Biochemist: How does a nanobody cover exposed leucines and isoleucines while satisfying the charged side chains around them? That is the problem at this largely helical site on the toxin HicA from Cyanobacteriota.

The target is: MSNFPSVKAKDFIKVLEKLSFYLDRQKGSHAIYKDSHGKRVVVPIHSGKDLKQGTLMGMIQDIGIDKETFFELLGK

The starting nanobody, numbered sequentially like the target, is: EVQLLESGGGEVQPGGSLRLSCAASGFTGSPYIMSWYRQAPGKQREWVSVINDSGVTVYAESVKGRFTISRDNAKNTLYLQMSSLRAEDTAVYYCTSIGKAAGGGGEYHRYWGQGTLVTVKP

Structural biologist: That nanobody is our first reference, and any variant that improves on the reference takes its place. All structures and binding effects here come from computation, not measurement.

Biochemist: Are the binder replacements Tyr32 to Phe, Asp53 to Glu and Tyr108 to Leu an upgrade?

Structural biologist: No, a large predicted downgrade. Both tyrosines lose the hydroxyls available to hydrogen-bond with target Lys39. That may matter, but the variant has no reliable placement to show it.

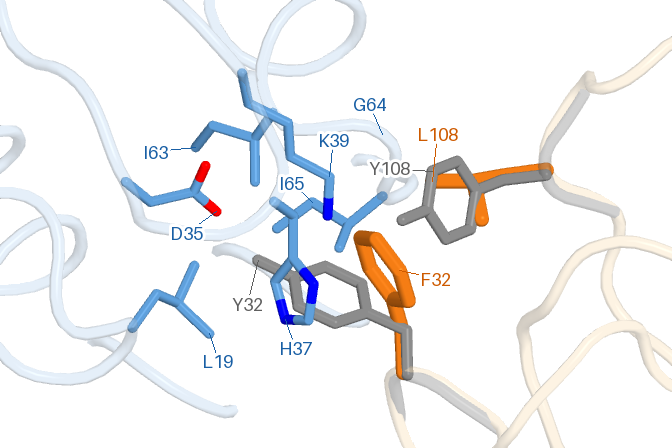
Tyr32 to Phe and Tyr108 to Leu are overlaid on the reference pose, old side chains gray and new orange, with target residues including Lys39 in blue. Only one of the repeated predictions is pictured each time, with dashes for its possible hydrogen bonds; the text follows the consensus of the predictions, so the two can differ.

Biochemist: Would Ser35 to Phe with Asp53 to Glu make binding worse or better?

Structural biologist: Far worse, by prediction. Binder Ser35 only grazes target Glu72, and a phenyl ring may not fit there, though no trustworthy complex emerges.

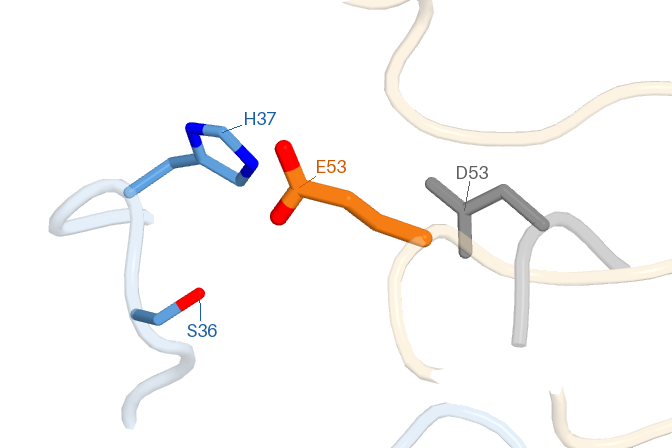
Asp53 to Glu appears beside target Ser36 and His37.

Biochemist: Do Val58 to Ala and Tyr108 to Met undermine the reference?

Structural biologist: Yes, predicted binding suffers badly. The valine rests on target Leu73, and the tyrosine on target Lys39 and Gly64. Both supports plausibly weaken, but the new contacts are uncertain.

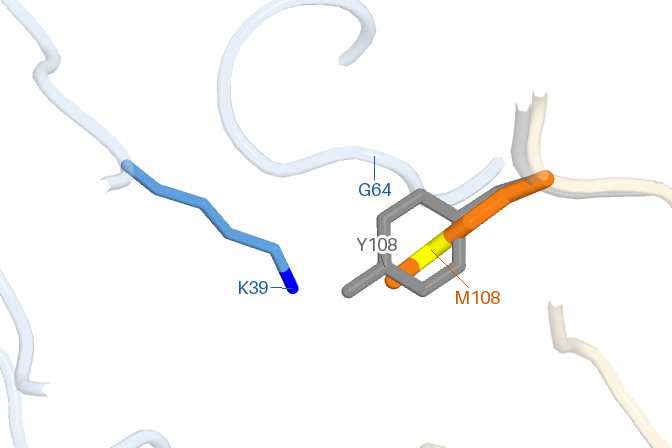
Tyr108 to Met is overlaid on the reference pose near target Lys39 and Gly64.

Biochemist: Do Tyr32 to Phe and Asn52 to Thr improve binding?

Structural biologist: Yes, predicted binding goes up. In CDR1, Phe32 gives up the hydrogen bond to target Lys39 but adds Leu19 to its nonpolar partners Ile63 and Ile65. In CDR2, Thr52 loses a bond to the target's Lys18 backbone and stays against Leu19. Binder Val50 also gains target Leu73, and binder Ser54 bonds to target Ser20. Both replacements carry forward.

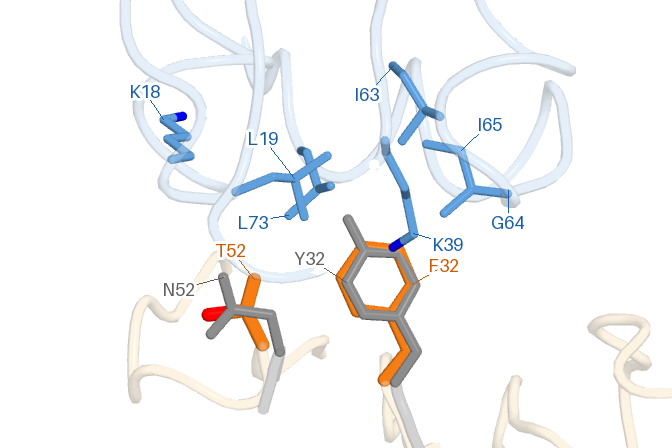
Tyr32 to Phe and Asn52 to Thr appear with target Lys18, Leu19 and Ile65.

Biochemist: Do Phe32 to Tyr, Tyr108 to His and Arg110 to Met make it stickier?

Structural biologist: No, much less sticky in the model, and differently seated. CDR3 loses Tyr108's hydrogen bond to target Lys39 and Arg110's salt bridge to target Asp66, while the uncharged methionine lies against target Glu72 and Leu73. Those polar links probably help orient the binder.

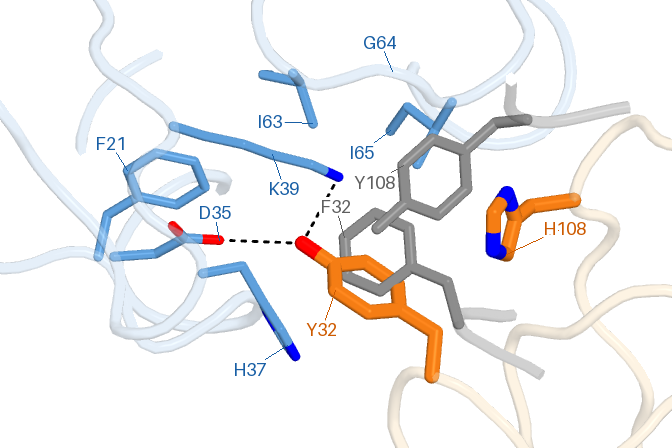
Phe32 to Tyr and Tyr108 to His appear with target Asp35, His37 and Lys39.

Biochemist: Is the trial of Phe32 to Tyr, Ile98 to Ala and Glu107 to Gly an upgrade?

Structural biologist: No, a predicted downgrade. Alanine lacks the isoleucine's reach to target Ile65, and hydrogen bonds to target Ser20 and Lys39 disappear elsewhere. Binder Tyr32 keeps target Leu19 and Ile65, while position 107 has no stable partner either way.

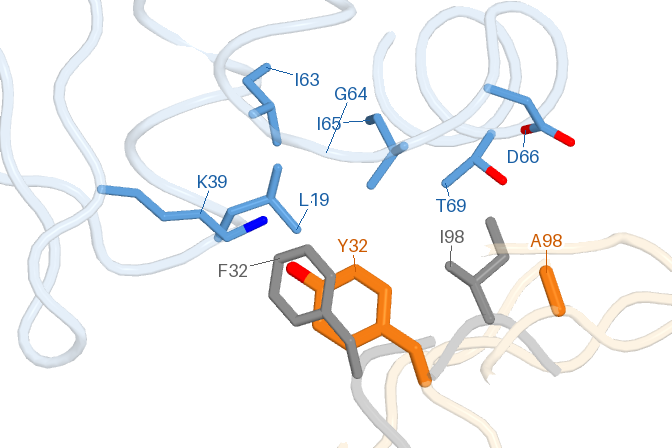
Phe32 to Tyr and Ile98 to Ala appear near target Leu19, Ile65 and Thr69.

Biochemist: Would Val56 to Trp with Tyr108 to Phe be worse or better?

Structural biologist: Much worse, as modelled. Binder Trp56 still meets target Lys18, and binder Phe108 still covers target Lys39 and Gly64 but cannot hydrogen-bond through its ring. Either the missing hydroxyl or tryptophan's bulk could be responsible.

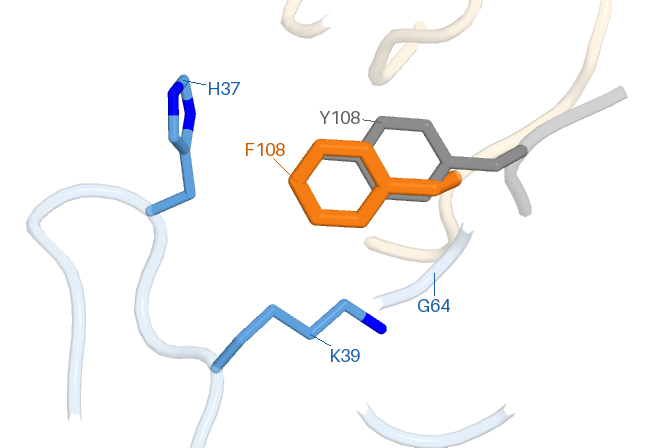
Tyr108 to Phe appears beside target Lys39 and Gly64.

Biochemist: Do Ile33 to Pro, Ile98 to Gly and Lys100 to Arg undermine the reference?

Structural biologist: Yes, severely, in the prediction. Binder Gly98 loses target Ile65, and although the proline touches that residue, the binder shifts and its Phe32 leaves the hydrophobic patch. Neither side chain at binder position 100 makes lasting contact.

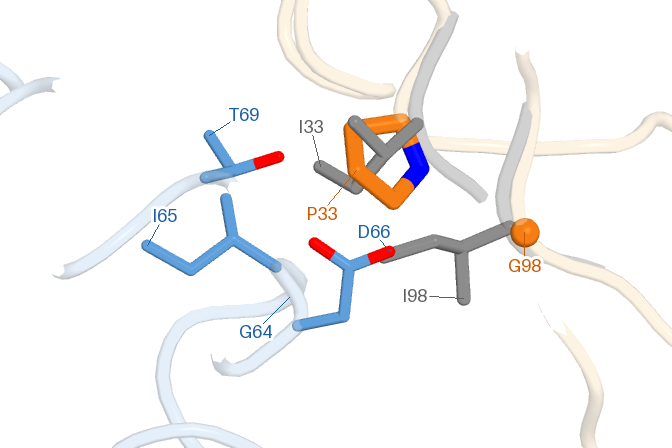
Ile33 to Pro and Ile98 to Gly appear near target Ile65 and Asp66, with the old binder overlaid on the new pose.

Biochemist: Does it bind better with Phe32 to Gln, Thr52 to Tyr and Val58 to Leu?

Structural biologist: No, predicted binding falls sharply, with no dependable arrangement. The original residues cover target Leu19, Ile63, Ile65 and Leu73. A polar glutamine and two larger side chains may suit that surface poorly.

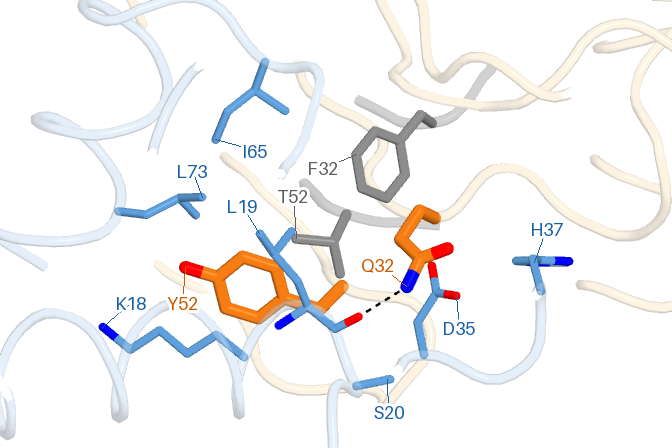
Phe32 to Gln and Thr52 to Tyr appear around target Leu19 and Ile65.

Biochemist: Do Asp53 to Glu, Ser54 to Thr and Val56 to Thr make it stickier?

Structural biologist: Yes, stickier by prediction. The aspartate only brushes target His37, whereas glutamate, one methylene longer, hydrogen-bonds to it and lies against it. The threonines preserve contacts with target Ser20 and Lys18. Extra reach is a plausible explanation, though it isn't isolated. All three join the reference.

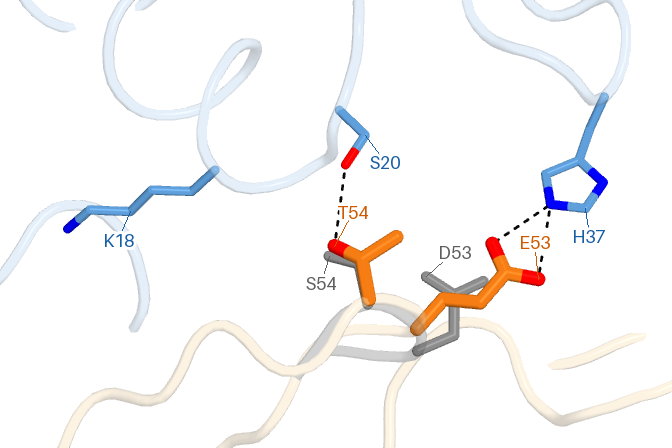
Ser54 to Thr and Asp53 to Glu appear with target Ser20 and His37.

Biochemist: Are Ser35 to Ile, Glu53 to Arg and Val58 to Ile an upgrade?

Structural biologist: No, a steep predicted downgrade, without a credible docked structure. Arginine reverses the charge facing target His37, and the isoleucines add bulk near target Glu72 and Leu73. Any of these could interfere.

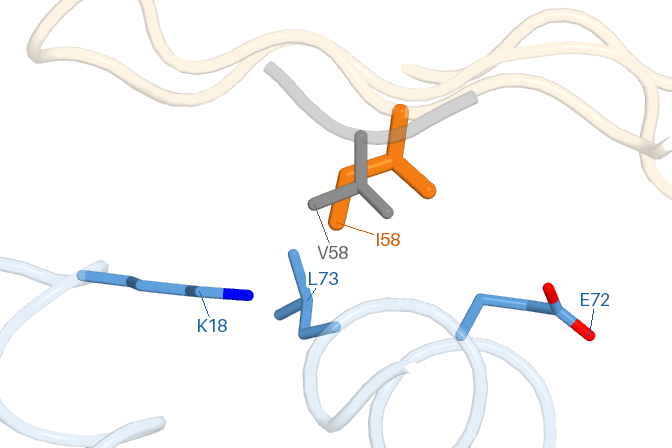
Val58 to Ile appears near target Lys18, Glu72 and Leu73.

Biochemist: Would Thr56 to Glu, Val58 to Asp and Ile98 to His make binding worse or better?

Structural biologist: It is expected to be far worse. Polar groups replace the hydrocarbon against target Leu73 and Ile65, and burying them is probably costly. The new geometry is unresolved.

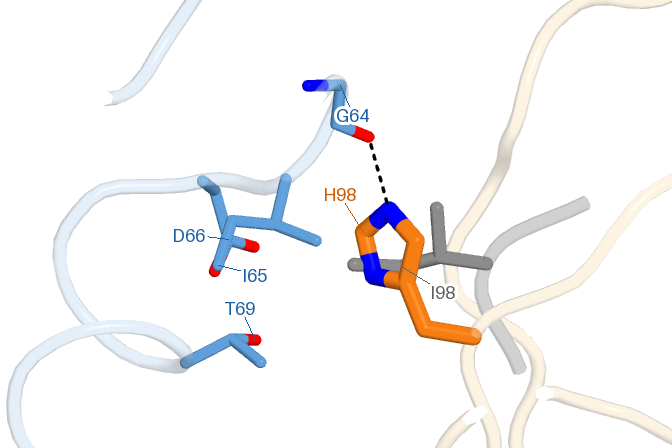
Ile98 to His appears beside target Ile65 and Thr69.

Biochemist: Do Val58 to Ile and Ile98 to Leu undermine the reference?

Structural biologist: Yes, the predicted loss is large. Both keep their target partners and add Lys18 and Thr69, respectively. However, binder Phe32 loses target Lys39 and Ile63, and binder Thr52 loses target Leu19. Shape seems to matter even when the chemistry is conserved.

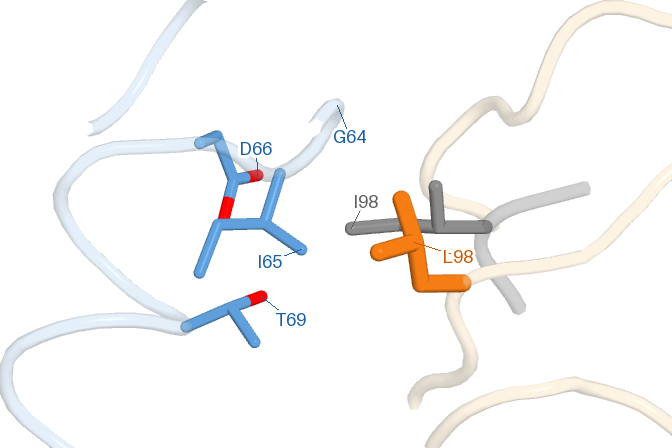
Ile98 to Leu appears beside target Ile65 and Thr69.

Biochemist: Do Ile33 to Ser, Thr56 to Val and Tyr108 to Gly improve binding?

Structural biologist: No, computed binding drops greatly, and no convincing complex forms. Removing the isoleucine from target Thr69 and the ring from target Lys39 probably matters more than restoring the starting valine beside target Lys18.

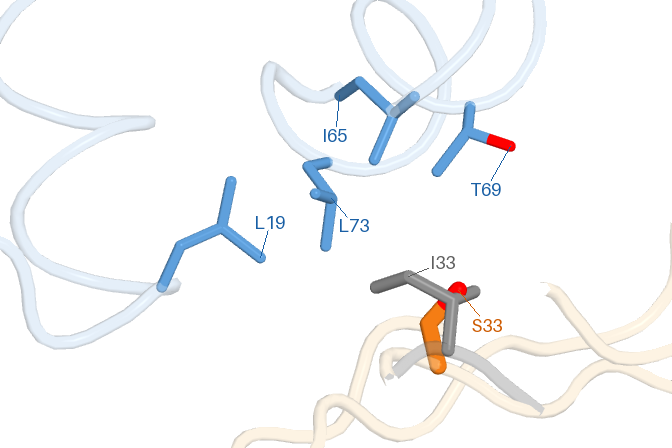
Ile33 to Ser is overlaid on the reference pose near target Ile65 and Thr69.

Biochemist: Is it stickier with Phe32 to Tyr, Ile33 to Leu and Arg110 to Lys?

Structural biologist: No, less sticky as modelled. The tyrosine hydrogen-bonds to target Lys39, but the leucine only skims the surface. The lysine forms salt bridges with target Asp66 and Glu68, yet lacks arginine's bond to target Thr69. Binder Thr54 also loses its bond to target Ser20.

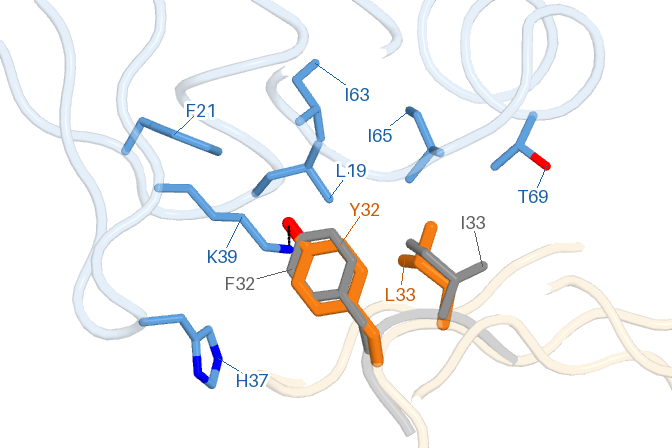
Phe32 to Tyr and Ile33 to Leu appear with target Lys39, Ile65 and Thr69.

Biochemist: Are Phe32 to Tyr, Thr56 to Val and Thr57 to Ala an upgrade?

Structural biologist: Yes, a predicted upgrade, and all three are kept. Binder Tyr32 gives up target Leu19 but hydrogen-bonds to Lys39 while retaining Ile63 and Ile65. The valine still meets target Lys18, and binder position 57 has no regular partner before or after. The hydroxyl may help, but this trial cannot apportion credit.

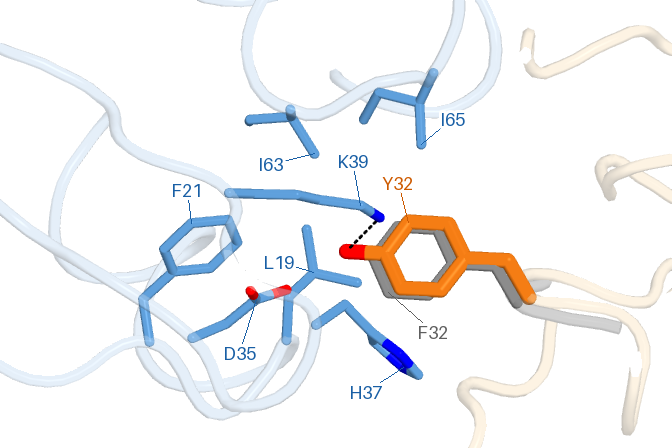
Phe32 to Tyr appears among target Leu19, Lys39, Ile63 and Ile65.

Biochemist: Which design comes out best overall?

Structural biologist: This latest reference, with a confidently modelled interface and far better predicted binding than the start. Its net replacements are Asn52 to Thr, Asp53 to Glu, Ser54 to Thr and Thr57 to Ala, all in CDR2.

Its sequence is: EVQLLESGGGEVQPGGSLRLSCAASGFTGSPYIMSWYRQAPGKQREWVSVITETGVAVYAESVKGRFTISRDNAKNTLYLQMSSLRAEDTAVYYCTSIGKAAGGGGEYHRYWGQGTLVTVKP

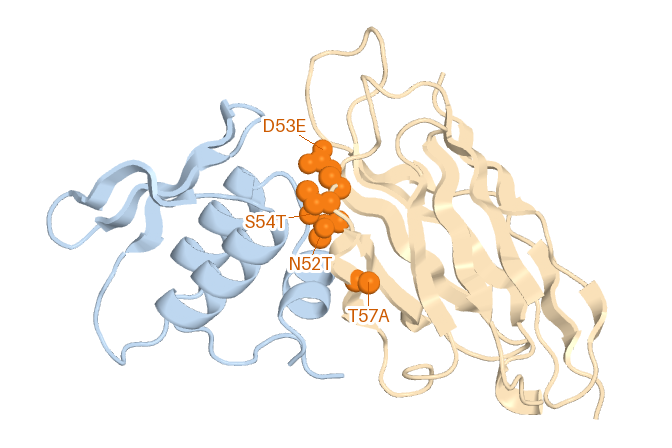
The final complex shows the target in pale blue and the binder in pale orange, with side chains that differ from the start as orange spheres.

Biochemist: So what does this target want from a binder?

Structural biologist: The predictions favor a closely fitted nonpolar centre. That means an aromatic ring at binder position 32 over target Ile63 and Ile65, binder Ile98 on target Ile65, binder Ile33 on target Thr69, and binder Val50 and Val58 on target Leu73. Compact binder residues Thr52 and Val56 cover target Leu19 and Lys18.

Around that centre, they favor polar partners with enough reach: binder Glu53 for target His37, binder Tyr32 and Tyr108 for target Lys39, binder Arg110 for target Asp66 and Thr69, and framework Tyr37 and Trp47 for target Glu72.

Because every trial combines replacements, individual warnings remain inferences. Still, the predictions favor avoiding bulk at binder position 35, any reshaping of its Ile33, Val58 or Ile98, and the loss of its Tyr108 hydroxyl or Arg110 guanidinium group.